# Nanobody substitutions against FabZ

The target is 3-hydroxyacyl-[acyl-carrier-protein] dehydratase FabZ from Chloroflexus aggregans.

Target sequence: MLSIQEIMALIPHRYPFLLVDRIVELEPGVRAVGEKLVSANEPYFQGHFPGNPIMPGVLILEALAQTGAVAALSLPEHAGKLVLFAGIDGARFKRVVRPGDTLRLEVQLERMRRGIGKGQARATVADQLACEAELLFAVTDPTK

Starting nanobody, numbered sequentially along the chain: EVQLVESGGGLVQAGGSLRLSCVASGITLGDGFNAWYRQPPGNERDWVATIVGGSTFYADSVKGRFTVSRDNAKNTLYLQMNSLEPEDTATYYCWDRESNIWGQGTLVTVSS

Predicted starting complex, target first:
Amino acid sequence: MLSIQEIMALIPHRYPFLLVDRIVELEPGVRAVGEKLVSANEPYFQGHFPGNPIMPGVLILEALAQTGAVAALSLPEHAGKLVLFAGIDGARFKRVVRPGDTLRLEVQLERMRRGIGKGQARATVADQLACEAELLFAVTDPTK
Amino acid sequence: EVQLVESGGGLVQAGGSLRLSCVASGITLGDGFNAWYRQPPGNERDWVATIVGGSTFYADSVKGRFTVSRDNAKNTLYLQMNSLEPEDTATYYCWDRESNIWGQGTLVTVSS
């Protein structure tokens, strides 16, 4: 599996916006499976919500996107580039995620067309679906 | 400058073994992201194996038969290929992500 140091070599995200702790499965350009250990120390729990910590659904989507970015940026032709959202379709949030949960983040990439890629994304806690979506993304140079 | 040079290719009978080497110069492989790809005759380049830090990943077609490793003292990436099949016939390339440099390739031919 990829450690956090190895993930940081592949994607540019850093604390407090790096939301994947390890990668347990990787096929370059095709798929990745990541894990996130959801901790009470994470800064967004201060405001979401005071006295009732719940991981924001949009940050589960971001964690899925970062997992997909590891798969996409593992391709030689995409090394050193950025992955930006182009869209999010069909997002569903099926269970609340709290401190103490471990997210399993699964992203399957489809072939890119006209500079836009698509990924099927699922996040689970203890094998129970927490979030699913279709992620649309663009791979671009960091200086644009 | 920065160069990756593969060696160890050749003709081998099905069921045989080969060990490919990729010697780096001008860069240090270290715990970096390195990979083996192969290009079968008349086909596109396919991913074979990746090593990054202490972690390894393999294409389904080679799992259990191929092993990627790295010797930092020799600045060399290896691919141990066991139980070779005719479909493993290809030119094998090593790649370093940090420099985005490819080797020149080494030909592996597996005869039936």

All structures and effects described here come from computation, not from experiment.

## CDR1 and CDR2

What does F33→W do in the nanobody's CDR1? The variant comes out behind the starting design in the prediction. F33 rests against target L10 and S74, whereas tryptophan yields no reliable model of the complex. Its double ring may be too large for this space.

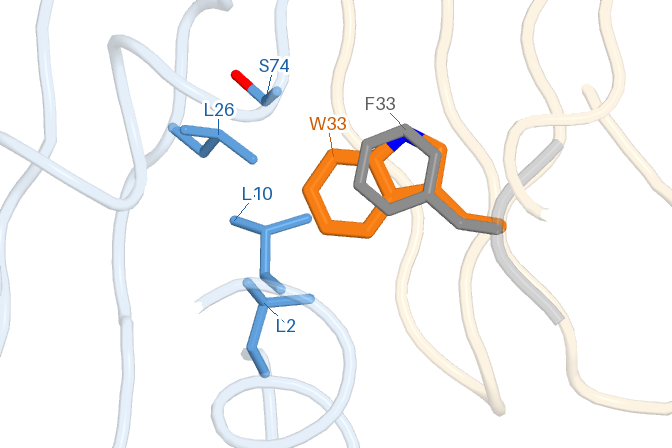
F33→W near target L2, L10, L26 and S74, with the old side chain gray, the new one orange and target residues blue. Only one of the repeated predictions is pictured each time, with dashes for its possible hydrogen bonds; the discussion ignores those that don't recur across predictions.

How does G53→T/F57→N in CDR2 fare? Computed binding goes down sharply. G53 had made a backbone hydrogen bond to target E6, and F57 had covered target M1, L2, E25 and L26. The variant cannot be placed on the target with confidence, and the effects of its two substitutions cannot be separated.

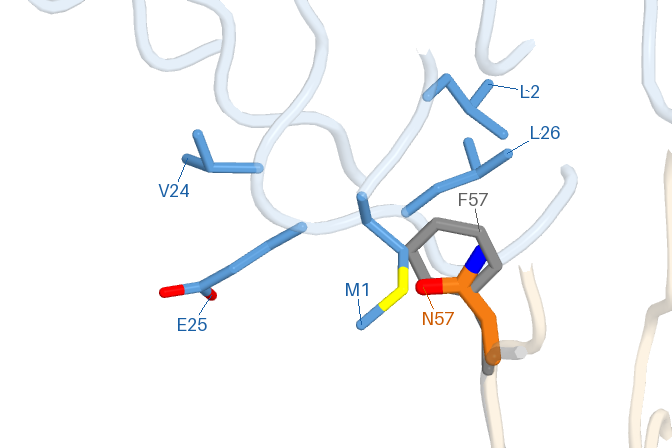
F57→N with target M1, L2, V24, E25 and L26.

What about V52→M, also in CDR2? The predicted effect is strongly positive, making this the best design so far. Methionine keeps valine's contacts with target L2 and E6 and also reaches L10, although binder F57 loses contact with target M1. The longer, flexible side chain probably buries more of the hydrophobic surface formed by the two leucines.

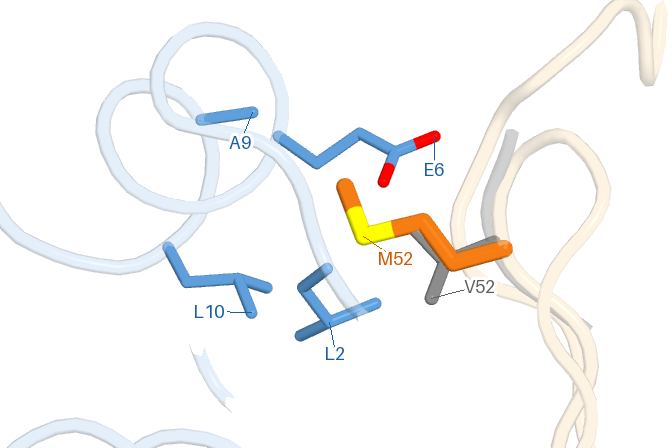
V52→M with target L2, E6, A9 and L10.

With M52 in place, what does G54→V do? Computed binding stays about the same, and glycine is kept. Either residue only grazes target E6, so the added hydrocarbon appears to find little to pack against.

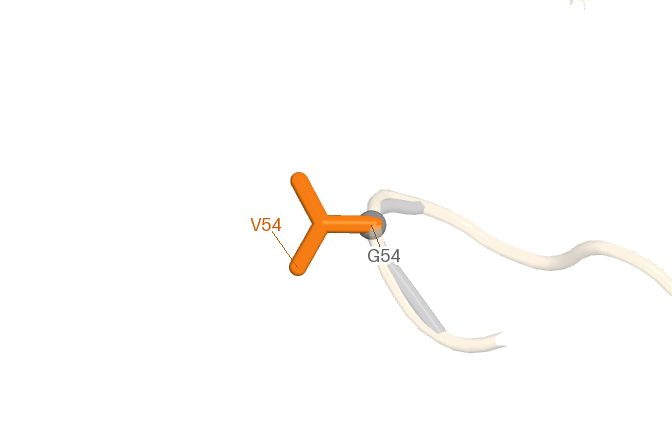
G54→V, with no target residue near enough to be drawn.

What happens with T50→S in CDR2? The variant is computed to be unfavorable. Threonine and serine both just brush target P28, but binder F33 loses its contact with target S74. The threonine methyl group may help position neighboring side chains.

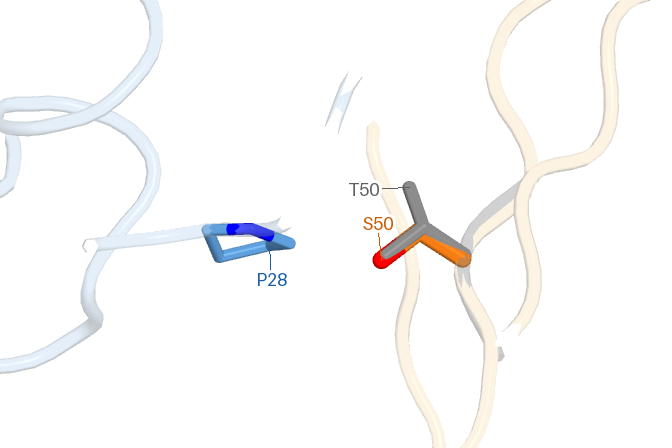
T50→S beside target P28.

How does F57→I compare with the best design so far? It comes out behind in the prediction. Phenylalanine spans target L2, E25 and L26, while isoleucine holds only L26. Binder F33 also loses target L26, and binder M52 trades target L2 for A9. New hydrogen bonds from binder G54 and S55 to target E6 apparently do not make up for the lost packing.

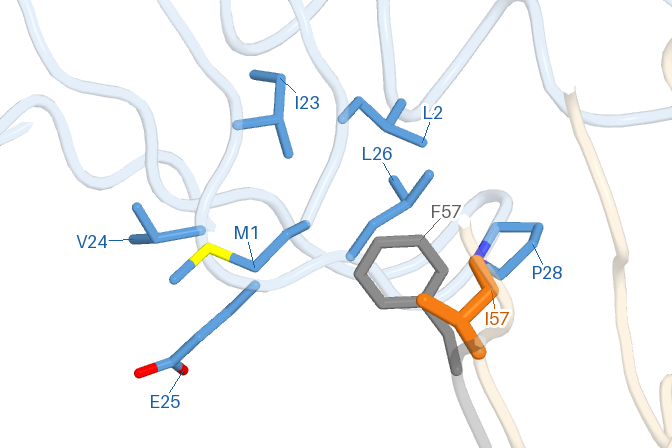
F57→I with target M1, L2, I23, V24, E25, L26 and P28.

## CDR3 and the CDR2 strand

What is the effect of R97→L in CDR3? Computed binding goes down steeply. Arginine hydrogen-bonds to the backbone of target A9, L10 and L73 while packing against L10 and A79. Leucine is shorter, has no side-chain hydrogen-bond donors and makes only glancing contact with these residues.

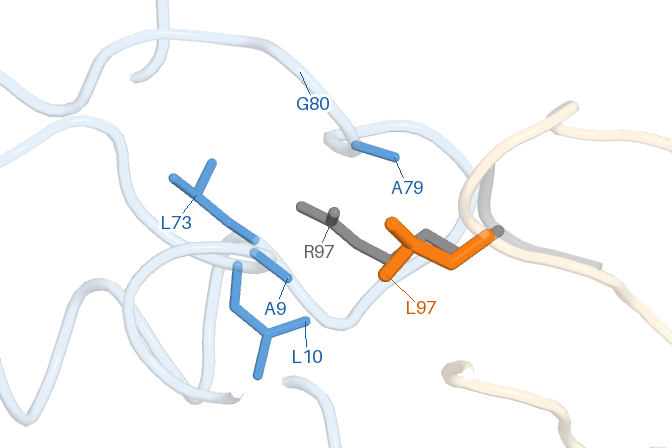
R97→L with target A9, L10, L73, A79 and G80.

And F57→I/N100→F, which pairs CDR2 and CDR3 substitutions? The predicted effect is strongly negative. Beforehand, F57 lies on target L2, E25 and L26, and N100 skims target P76; afterward, no dependable bound arrangement emerges. F57→I alone costs less, suggesting that F100 adds to the penalty, at least in this combination.

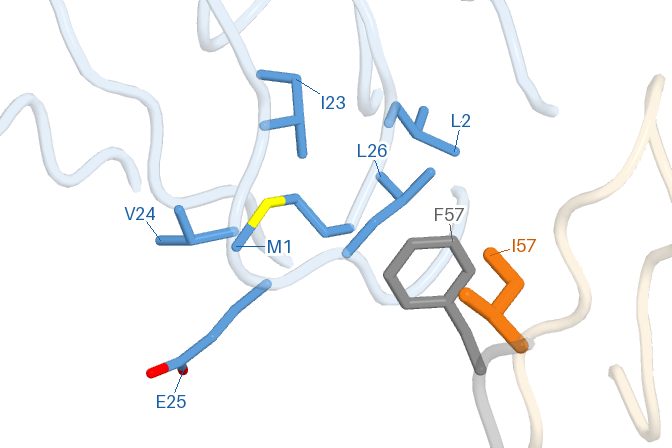
F57→I with target M1, L2, I23, V24, E25 and L26.

## The aromatic side chains of CDR1 and CDR2

What does F33→Y bring? It is computed to be favorable and becomes the best design so far. Tyrosine keeps the contacts with target L10 and S74 but gives up one that phenylalanine makes with L26 in the M52 design. No new hydrogen bond to the target appears, so the contacts do not explain the gain.

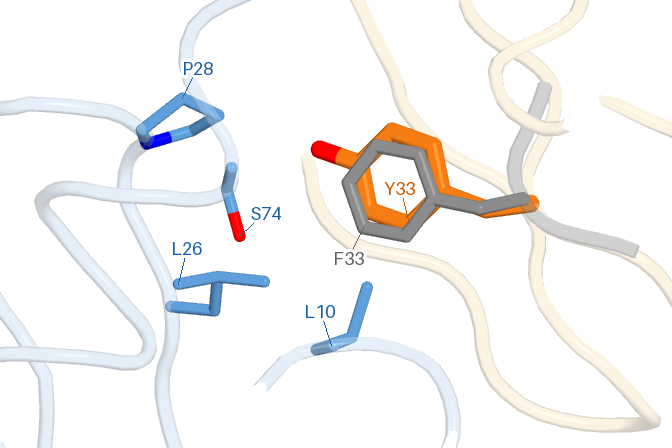
F33→Y with target L10, L26, P28 and S74.

With Y33 carried forward, how does F57→L do? Computed binding goes down. Leucine retains target L26 but loses L2 and E25. Binder S55 gains a hydrogen bond to target E6 but leaves M1, while binder Y33 and M52 lose target S74 and L2, respectively. As with isoleucine, hydrophobicity seems insufficient without the broad ring.

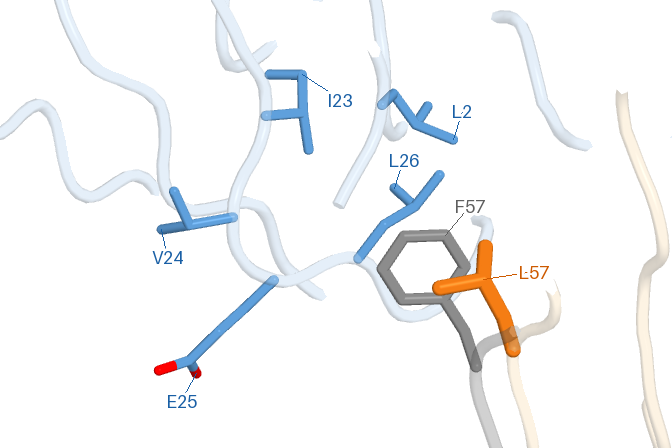
F57→L with target L2, I23, V24, E25 and L26.

What about F57→E? This variant comes out far behind in the prediction. The ring's packing on target L2, E25 and L26 gives way to faint contacts with M1, V24, E25 and L26, and binder Y33 loses target S74. A carboxylate is probably ill suited to lying between leucines and beside the like charge of target E25.

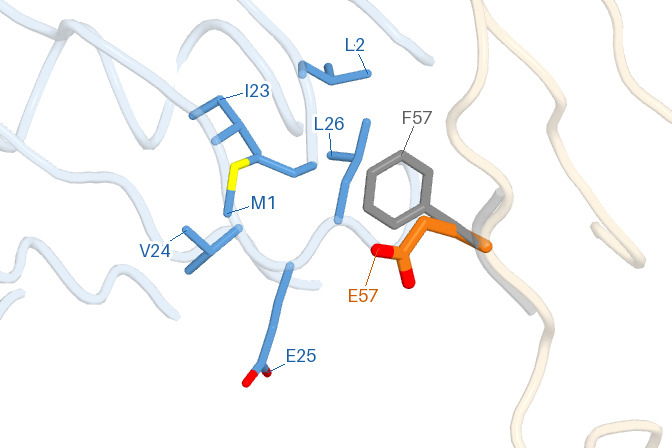
F57→E with target M1, L2, I23, V24, E25 and L26.

## The CDR1 and CDR2 loops

How does D31→N/S55→A turn out? The predicted effect is positive, and both substitutions join the best design so far. Position 31 in CDR1 has no stable target contact either way. In CDR2, alanine still packs against target M1 but lacks serine's hydrogen bond to that residue's backbone. These contacts do not account for the gain, and neither substitution can be credited alone.

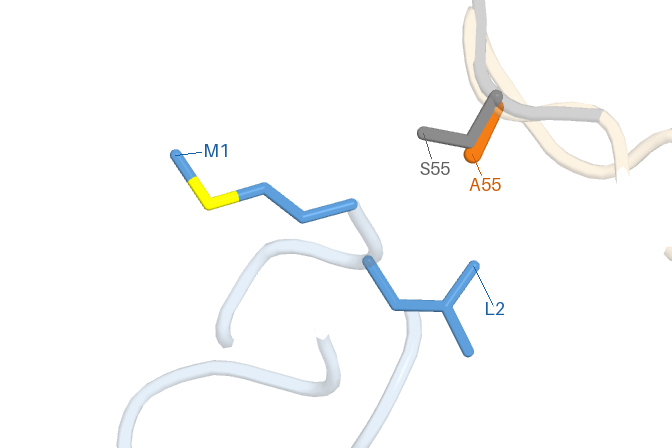
S55→A with target M1 and L2.

What follows from G53→S? Computed binding is essentially unchanged, so G53 stays. Glycine hardly reaches target E6 in this design, while serine packs against it and forms a hydrogen bond. The bond may do little more than replace those that both groups would make with water.

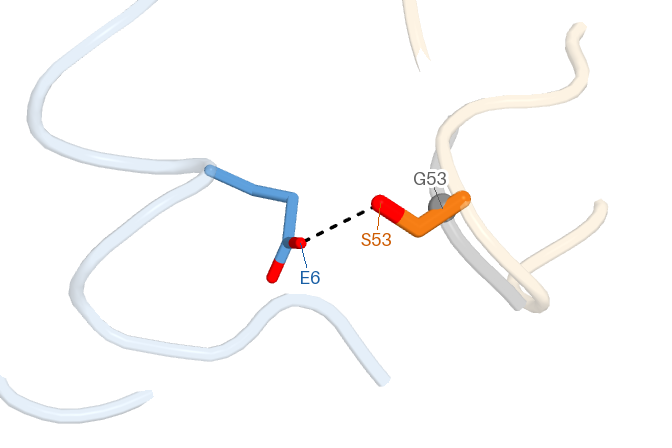
G53→S beside target E6.

What does Y33→Q do? The variant is computed to be highly unfavorable. Glutamine only brushes target L10 and S74, where tyrosine had packed. Binder W95 also loses target A79, and binder R97 loses its hydrogen bond to the backbone of target A9. The ring may therefore support CDR3 as well as covering the target.

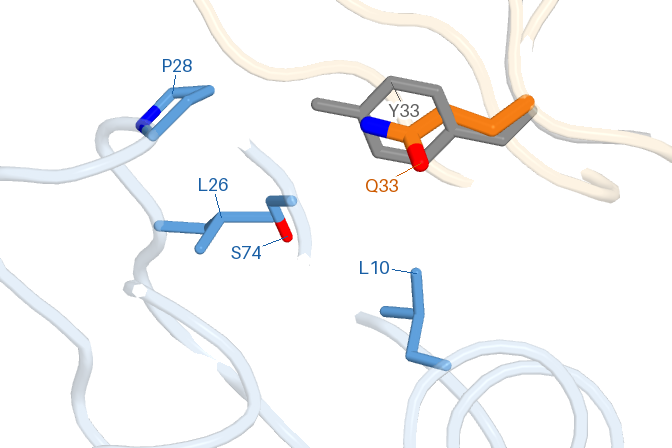
Y33→Q with target L10, L26, P28 and S74.

## CDR3 and the target helices

How does R97→Q fare? Computed binding goes down markedly. Arginine's hydrogen bonds to the backbone of target A9, L10 and L73 disappear, leaving light contact with A9, L10 and A79. Glutamine can donate hydrogen bonds, but it probably lacks the reach needed here.

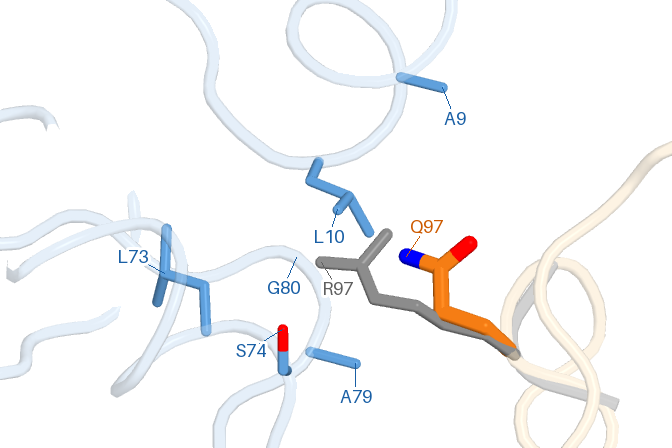
R97→Q with target A9, L10, L73, S74, A79 and G80.

What comes of F57→L/R97→Y? The pair comes out far behind in the prediction. L57 again holds only target L26. Y97 keeps arginine's packing on target L10 and A79 but none of its hydrogen bonds. Binder Y33 gains a hydrogen bond to the backbone of target S74, while binder A55 and W95 lose target M1 and A79, respectively. F57→L costs less alone in an earlier design, so both substitutions probably contribute.

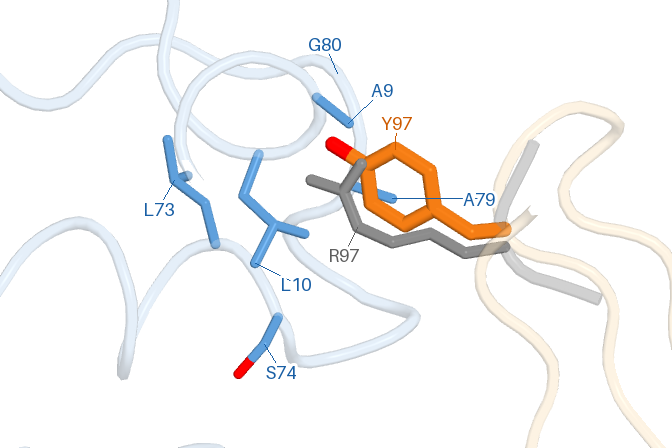
R97→Y with target A9, L10, L73, S74, A79 and G80.

And R97→H? The predicted effect is large and negative. Histidine packs only on target L10, losing A79 and arginine's hydrogen bonds. Binder Y33 again bonds to the backbone of target S74, and binder W95 loses target A79. The compact ring seems unable to bridge the backbone carbonyls as arginine's long side chain and guanidinium group can.

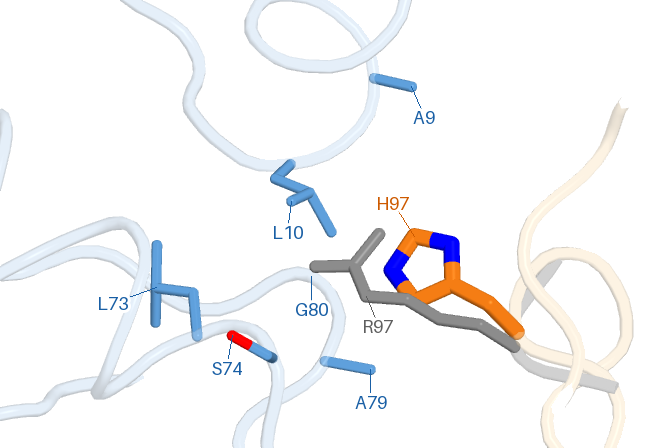
R97→H with target A9, L10, L73, S74, A79 and G80.

## The whole interface

The best design overall carries D31→N/F33→Y/V52→M/S55→A. It comes out far ahead of the starting nanobody in the prediction, with a confidently modelled interface.

Final sequence: EVQLVESGGGLVQAGGSLRLSCVASGITLGNGYNAWYRQPPGNERDWVATIMGGATFYADSVKGRFTVSRDNAKNTLYLQMNSLEPEDTATYYCWDRESNIWGQGTLVTVSS

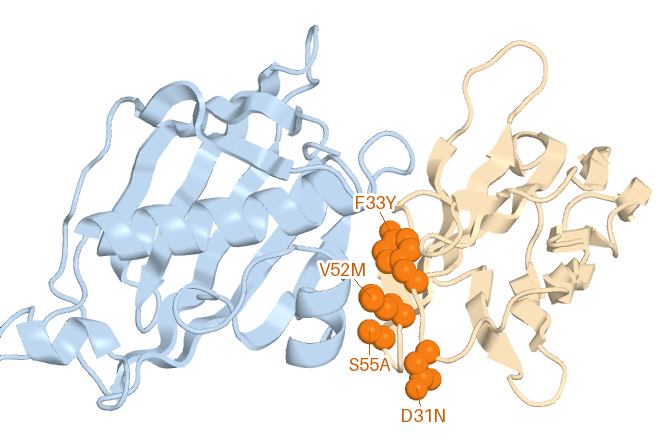
The final complex, with the target pale blue, the binder pale orange and side chains that differ from the start as orange spheres.

What does this target want from a binder? The predictions favor arginine at position 97, bonded to the backbone of target A9, L10 and L73. They favor phenylalanine at 57, across target L2, E25 and L26, and methionine at 52, reaching target L2, E6 and L10. Position 33 does best with a single aromatic ring, preferably tyrosine, against target L10 and S74.

Around this core, binder Y37, W95 and W102 pack on target P76, binder W47 meets target E27 and P28, and binder E44 forms a salt bridge with target R111, though these positions are not varied. Serine at 53 and valine at 54 are each tolerated without predicted gain.

The predictions argue against shortening T50, putting tryptophan or glutamine at 33, exchanging F57 for an aliphatic or acidic residue, and giving up the backbone hydrogen bonds made by R97.